Reading a Minibinder's Interface with an Enterococcal Mannitol Enzyme IIA

The target is the mannitol-specific phosphotransferase enzyme IIA component from Enterococcus: MFDFSDIFILLNQSFSDAQTAIEVVGQKLVQAGKIAPEYIPSMQARQQQLSVHIGNYIAIPHGENGSQQWIKEAGMAFVQVPDGVNFGSERHPKLATVLFFVYLTDQKLAGLQEIAFLGTDLTQVMALSDAKTPTEVLTILTETTF

The starting design is a 67-residue minibinder: SAYEVIFGVLDVMPTMDLSIESKKKIVMKMVELMKKNGIKDEKLLRKNLKDAGLSEKDVEYFLKELQ

The predicted pose of the binder on its target:
Amino acid sequence: MFDFSDIFILLNQSFSDAQTAIEVVGQKLVQAGKIAPEYIPSMQARQQQLSVHIGNYIAIPHGENGSQQWIKEAGMAFVQVPDGVNFGSERHPKLATVLFFVYLTDQKLAGLQEIAFLGTDLTQVMALSDAKTPTEVLTILTETTF
Amino acid sequence: SAYEVIFGVLDVMPTMDLSIESKKKIVMKMVELMKKNGIKDEKLLRKNLKDAGLSEKDVEYFLKELQ
Repeated sequence: MFDFSDIFILLNQSFSDAQTAIEVVGQKLVQAGKIAPEYIPSMQARQQQLSVHIGNYIAIPHGENGSQQWIKEAGMAFVQVPDGVNFGSERHPKLATVLFFVYLTDQKLAGLQEIAFLGTDLTQVMALSDAKTPTEVLTILTETTF
Repeated sequence: SAYEVIFGVLDVMPTMDLSIESKKKIVMKMVELMKKNGIKDEKLLRKNLKDAGLSEKDVEYFLKELQ
């Protein structure tokens, strides 16, 4: 069972585009000591190369290959964007209301497995996008784990 | 749909900053979810696993596990 007790949570965010979302959240993760500033442009480049949207209104921003040197404290961040942000392209939009920022190493890979499991249930994804408190988020994450 | 999420993860995984062994652990979980949800798209699974850099031996292993 994956332990979400140290997940970084941002509720009720609004962003004009995916690059802005990555910049704003990334700066908060830098301030929290989770990543170095250099991880931000790596995440932005990764999204530009191939969208990090995984369907069901979920995106999983993460860095390029070789960016693990910029991870200070491995983990994930949950970011709620109720109005959605486009992580696709202008021609093929893909709205995300739930963002899981991933700054993982081999030691903590179980978090991605749990995001995938939870994300296969659209009801749970919608519950995350509607949650009003960090406690509600943690309840959903811990009650839907396999 | 469960199909979209599962293949969404598999589609982005090849560029993630994880070891091949960690990627194989993620693949095993995705195969478990495919089985739980009655998903049997073996052709797309094979493509995603090859794109992730898994050996032919590992690809055949996971396709067999999907059975």

The site combines a largely nonpolar helical face of the target, including L109, L112, A116, F117 and T120, with loops bearing N56, I60, H62, Q68 and D106. The binder's first helix lies along it through A2, V5, I6, V9 and V12, and its second contributes K25, I26, K29, M30 and L33. In the loop between them, binder D17 and S19 hydrogen-bond to target Q68 and D106, respectively.

All structures and binding effects here are computed, not measured. Every mutation is in the binder, and each design is compared with the baseline, the best design so far.

Tighter or looser binding after K29→R?

Result: Looser, in the prediction. K29, on the second helix, rests against target Q113. Arginine keeps the positive charge but ends in a broader, flatter group, which may fit less well there. The model cannot place this design confidently, so that explanation is tentative.

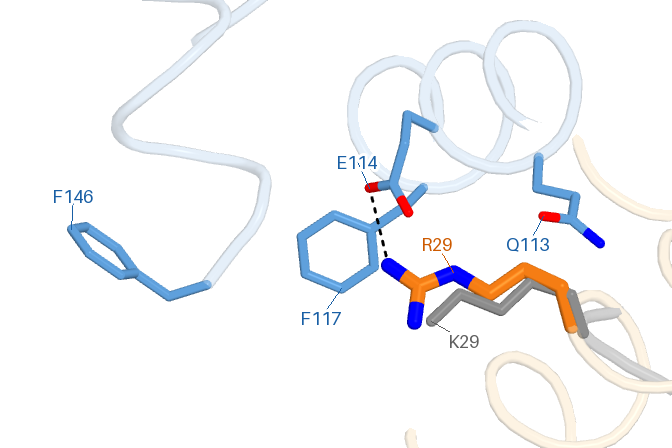
K29→R beside target Q113, E114, F117 and F146, with the old side chain gray, the new one orange and target residues blue. Dashes in these pictures mark polar contacts in a single prediction; some don't hold up in repeat predictions, and the text doesn't count them.

What is the binding outcome of G8→A + V9→M + S19→Y?

Result: A predicted reduction. In the first helix, G8 only grazes target I54, while V9 sits against target A116. In the loop, S19 hydrogen-bonds to target D106 through both backbone and side chain. All three replacements add bulk, and tyrosine puts its hydroxyl far from where serine holds it. With no reliable pose, the cause could be any of them.

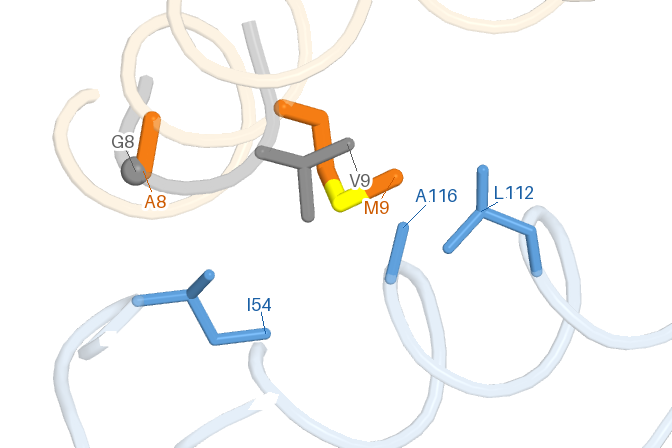
V9→M and G8→A with target I54, L112 and A116.

With V9→A + V12→F + M30→P, is binding to the target tightened or loosened?

Result: Loosened, by the look of the prediction. Binder V9 and M30 flank target A116 from different helices, and binder V12 meets target I60. Alanine offers less nonpolar surface, phenylalanine needs more room, and proline tends to disrupt a helix. Each is a plausible liability, but no dependable pose emerges to separate them.

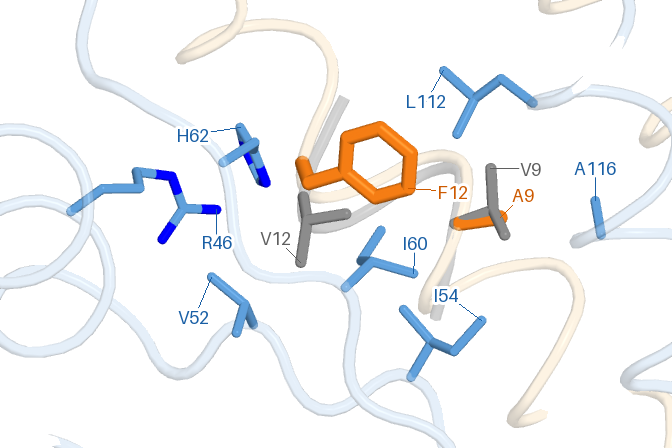
V12→F and V9→A among target R46, I54, I60, H62, L112 and A116.

In what direction, if any, would S1→H + A2→L + K29→A move binding?

Result: No direction; predicted binding stays about where it is. At the binder's tip, H1 loses the backbone hydrogen bond S1 makes to target N56, while L2 keeps the contact with target T120. A29 still touches target Q113 and adds a backbone hydrogen bond to it. Elsewhere, binder D17 gains contacts and V5 leaves target T120. Gains and losses may cancel, and the starting design remains the baseline.

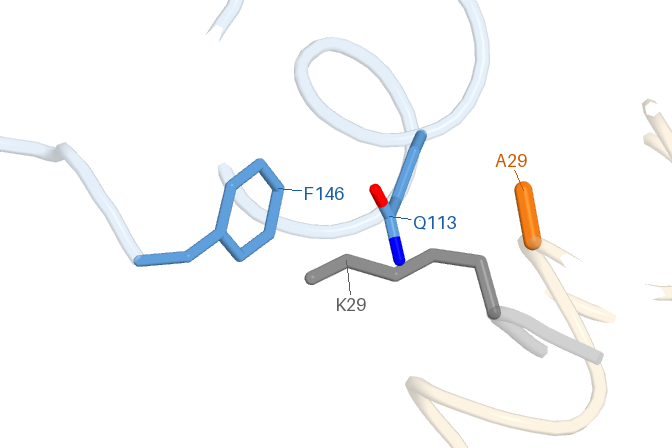
K29→A near target Q113 and F146.

Is V12→F + D17→K + L18→S an improvement over the baseline?

Result: No, it is a predicted step backward, and its placement is uncertain. V12 against target I60 again becomes a large ring. L18 gives up the nonpolar side chain that meets target T105. D17, whose carboxylate accepts a hydrogen bond from the backbone of target Q68, becomes a lysine that cannot play that role. Their separate costs are unknown.

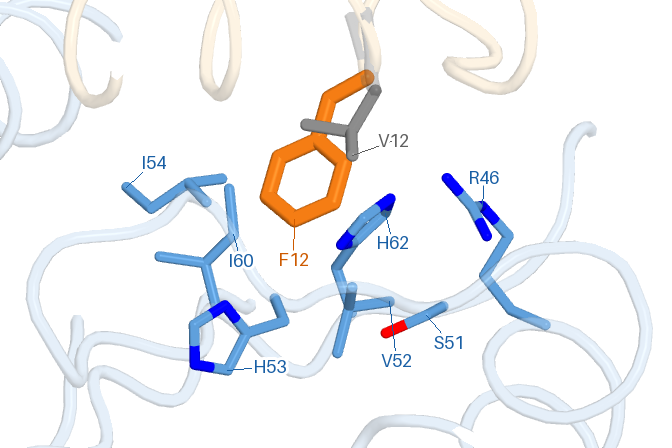
V12→F, laid onto the earlier design's pose, near target R46, V52, I54, I60 and H62.

Tighter or looser binding after M13→L?

Result: Predicted to be tighter. Neither methionine nor leucine makes steady contact with the target from this first-helix position, so direct packing does not explain the gain. The change shows up at binder D17, which now touches target N65 and forms a backbone hydrogen bond to target Q68. Leucine may help position the nearby loop, although the same contacts appeared earlier without a net benefit. M13→L joins the baseline.

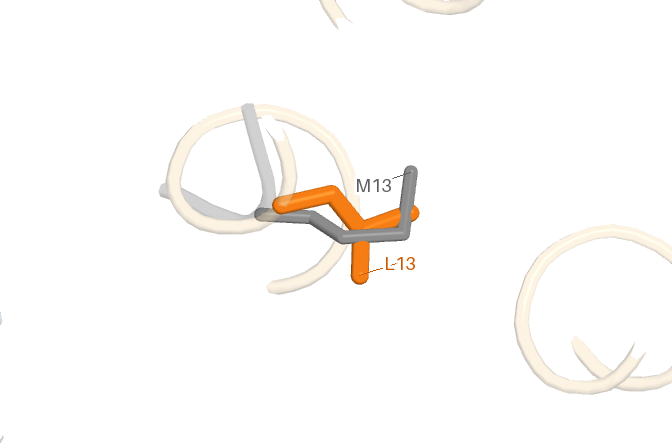
M13→L, with no target residue close enough to be drawn.

What is the binding outcome of V12→L + K29→R + L33→F?

Result: A reduction, as modelled. L12 keeps valine's contacts with target I60 and H62 and also reaches I54. On the second helix, however, K29 and L33 both touch target F146 in the baseline, and neither R29 nor F33 does. Larger side chains need not cover more of the target. The lost contacts may matter, and K29→R is already unfavorable alone, so the other two mutations cannot be judged individually.

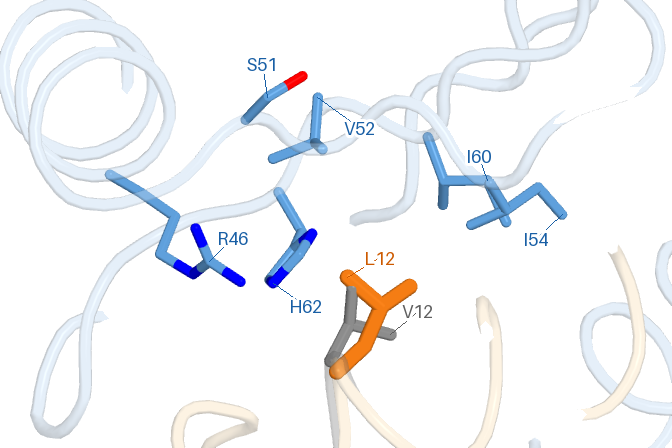
V12→L with target R46, S51, V52, I54, I60 and H62.

With E4→I, is binding tightened or loosened?

Result: Greatly loosened, in the prediction, and the model finds no convincing placement. E4, early in the first helix, lies against G55 in a target loop. Isoleucine removes the charge and branches close to the backbone. This edge of the site may need a flexible, polar side chain, though the baseline contact alone does not explain so large a loss.

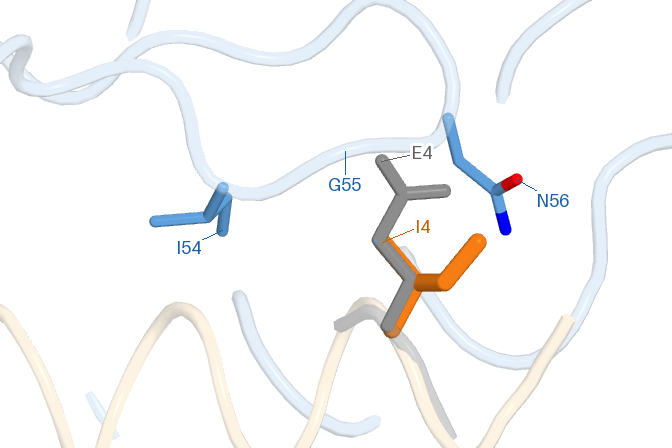
E4→I beside target I54, G55 and N56.

In what direction, if any, would L18→I move binding?

Result: Computed binding stays put. This loop residue trades its contact with target T105 for one with target L109, and binder T15 gains a backbone-to-backbone hydrogen bond with target N65. Leucine and isoleucine have the same size and similar chemistry, so the exchange may simply be an even one. The baseline keeps L18.

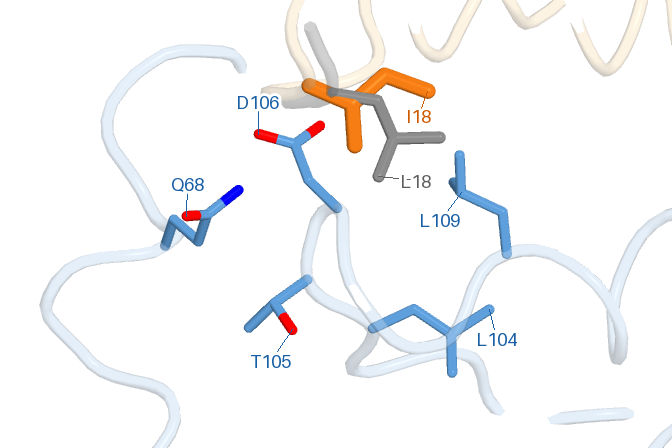
L18→I among target Q68, L104, T105, D106 and L109.

Is T15→D + S22→A an improvement over the baseline?

Result: Yes, a predicted improvement. At the end of the first helix, T15 hydrogen-bonds to target R46 and H62. D15 instead bonds to target Q49 while still lying against R46, whose positive charge should suit a carboxylate. A22 loses serine's hydrogen bond to target D106 and its contact with L109, but rests against D106 and may stabilize the second helix. Binder V9 and V12 also lose contacts with target A116 and I60, respectively. Neither mutation can take sole credit, and both are carried forward.

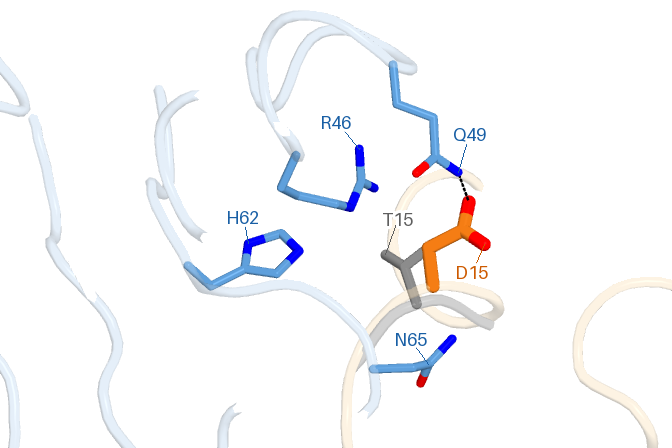
T15→D with target R46, Q49, H62 and N65.

Tighter or looser binding after I26→V?

Result: Neither, really, according to the model. I26, on the second helix, touches target L109 and L112. Valine is one carbon smaller and keeps only L112. The position seems to tolerate a little less nonpolar bulk, and the baseline is unchanged.

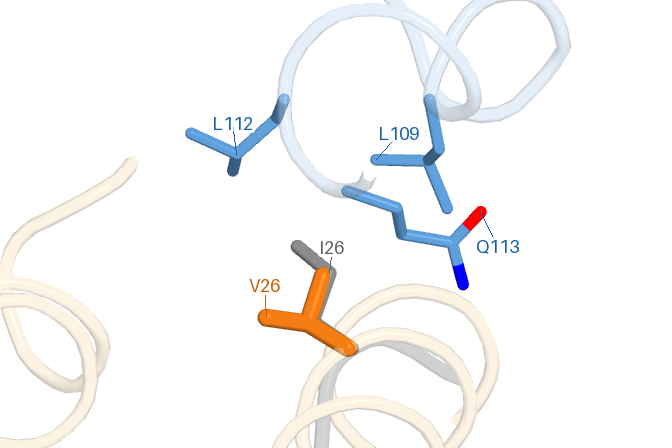
I26→V facing target L109, L112 and Q113.

What is the binding outcome of D15→E + D17→W?

Result: A large predicted reduction, with no trustworthy pose. Glutamate lengthens the side chain that meets target R46 and Q49. Tryptophan is the more drastic change: D17 nestles against the target's N65 to Q68 loop, hydrogen-bonding to the backbone of G66, S67 and Q68. A small carboxylate suits such a cluster of backbone groups, and a bulky indole cannot reproduce it. That makes D17→W the likelier cause, though it is not tested alone.

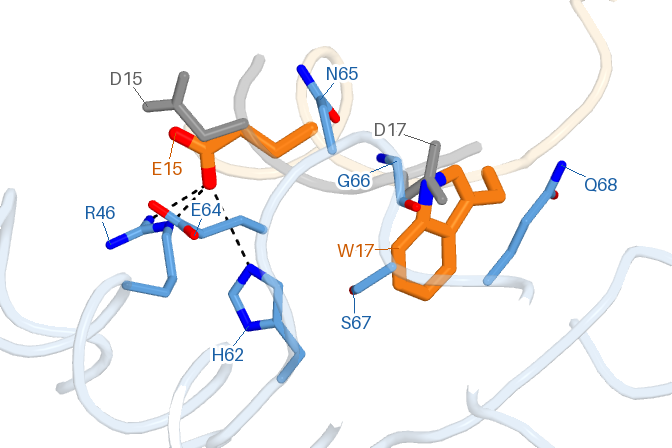
D17→W and D15→E with target R46, H62, N65, G66, S67 and Q68.

With E32→L, is binding tightened or loosened?

Result: Sharply loosened, by the look of the prediction. Neither residue steadily touches the target from this second-helix position, so the contacts offer no explanation. Losing a charge may affect the binder's own structure or its longer-range electrostatics.

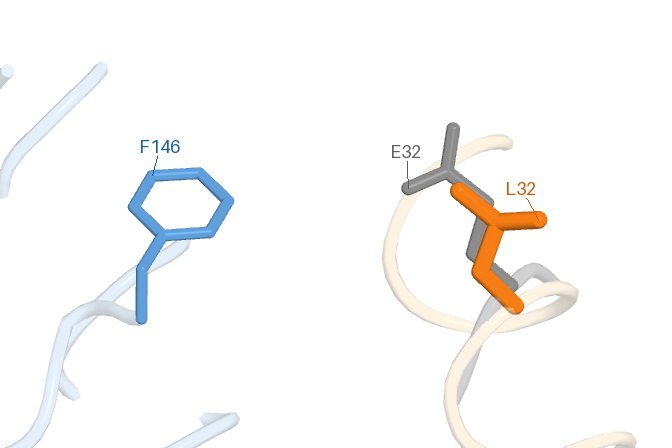
E32→L near target F146.

In what direction, if any, would D15→G move binding?

Result: No real direction; predicted binding holds about level. Glycine gives up the packing against target R46 and the hydrogen bond to Q49, and only brushes R46 and the H62 to N65 stretch. Binder V12 gains target I54, while L18 loses target T105. The aspartate side chain therefore seems dispensable here, which cautions against crediting it for the earlier gain. The baseline keeps D15.

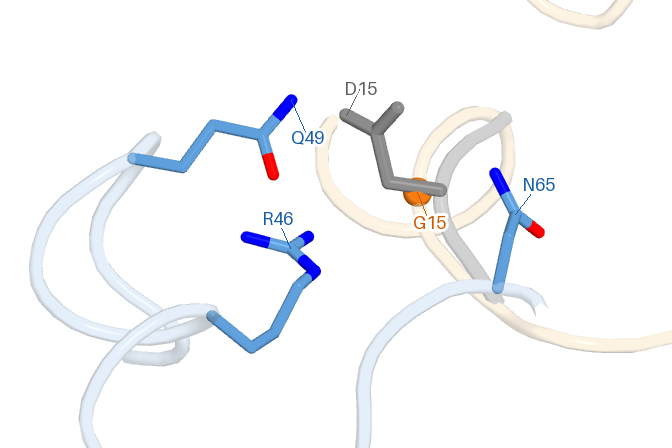
D15→G with target R46, Q49 and N65.

Is K29→N an improvement over the baseline?

Result: No, the model makes it a step backward. N29 keeps the contact with target Q113 and adds a hydrogen bond to it. Yet binder K25 loses its backbone hydrogen bond to Q113, and D15 loses its bond to target Q49. A new hydrogen bond may come at the expense of others. Lysine's length and charge cannot be the whole story, since alanine was tolerated here alongside other mutations.

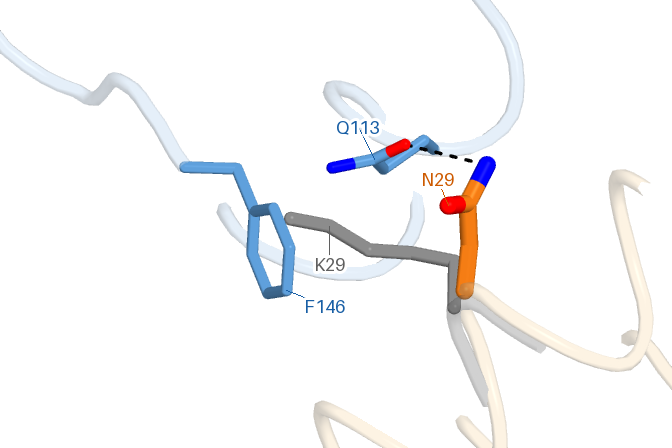
K29→N beside target Q113 and F146.

Tighter or looser binding after L18→T?

Result: Predicted to be much tighter. Where leucine touches only target T105, threonine meets T105, D106 and L109. Farther away, binder V5 gains packing and a backbone-to-backbone hydrogen bond with target I54, and I6 gains target T120. Some contacts go: binder D15 with target Q49, M16 with L112, and D17 with N65.

Threonine is compact and partly polar, which may suit this mixed patch and let the whole binder settle differently. Branching alone seems insufficient, since isoleucine made little difference, and serine appeared only with other mutations. L18→T enters the baseline.

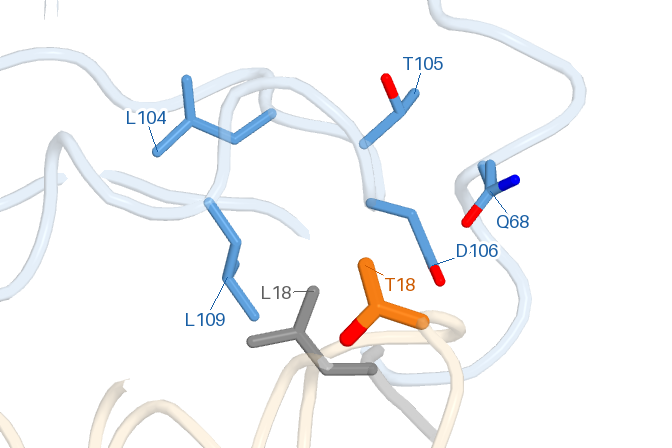
L18→T among target Q68, L104, T105, D106 and L109.

What is the binding outcome of P14→A + I26→V + N37→H?

Result: A predicted improvement. A14, late in the first helix, keeps proline's backbone hydrogen bond to target N65. V26 retains target L109 but loses Q113. On the second helix, N37 has no steady partner, whereas H37 both lies against and hydrogen-bonds to target T120. Binder L13 also now meets target L109 and L112. The histidine contact is an appealing explanation, particularly as I26→V was neutral on an earlier baseline, but the gain belongs to the set. All three are kept.

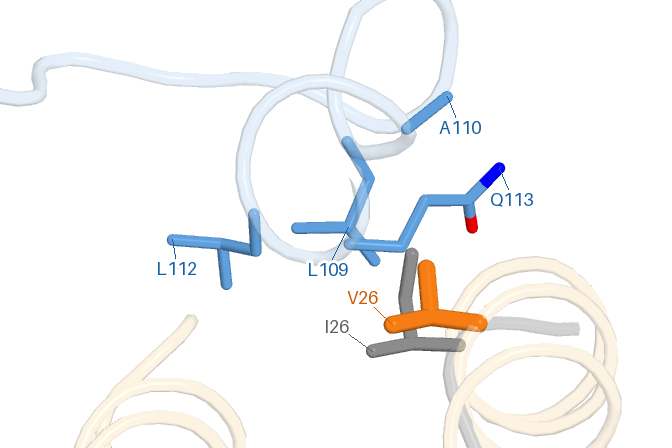
I26→V with target L109, A110, L112 and Q113.

The best design overall carries M13→L + P14→A + T15→D + L18→T + S22→A + I26→V + N37→H. It has a confidently modelled interface and is predicted to bind far better than the start: SAYEVIFGVLDVLADMDTSIEAKKKVVMKMVELMKKHGIKDEKLLRKNLKDAGLSEKDVEYFLKELQ

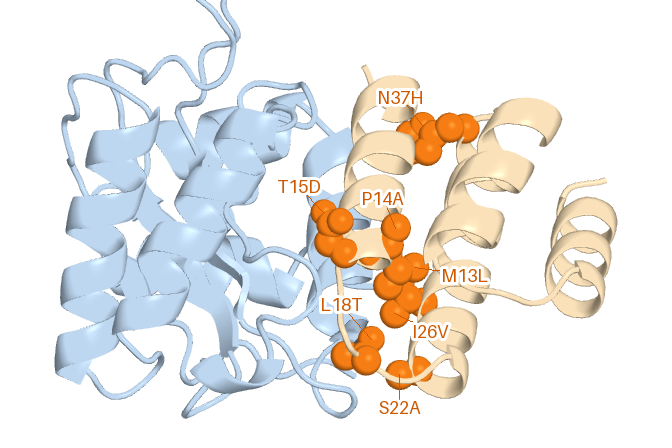
The whole final complex, with the target pale blue, the binder pale orange and side chains that differ from the start as orange spheres.

For this target, the predictions favor a nonpolar center with well-placed polar edges. Binder V5, V9, V12, L13, M16, V26, M30 and L33 cover target I54, I60, L109, L112, A116 and F117 with aliphatic and methionine side chains. Designs that enlarge positions 9, 12 or 33 fare worse, though always with other mutations present.

In the binder's loop, the predictions favor a small carboxylate at 17 for the target's G66 to Q68 backbone, serine at 19 for target D106 and, most clearly, threonine at 18 against target T105, D106 and L109. At the edges of the final model, binder E4 forms a salt bridge with target K94, K29 meets target Q113 and F146, and H37 bonds to target T120. Binder D15 pairs with target R46, although that position appears forgiving.

The predictions argue against isoleucine at 4, leucine at 32, and arginine or asparagine at 29. Less directly, they disfavor large or positively charged replacements for D17 and proline at 30. They also favor care with residues that show no steady target contact, since mutations at 13 and 32 shift computed binding in opposite directions.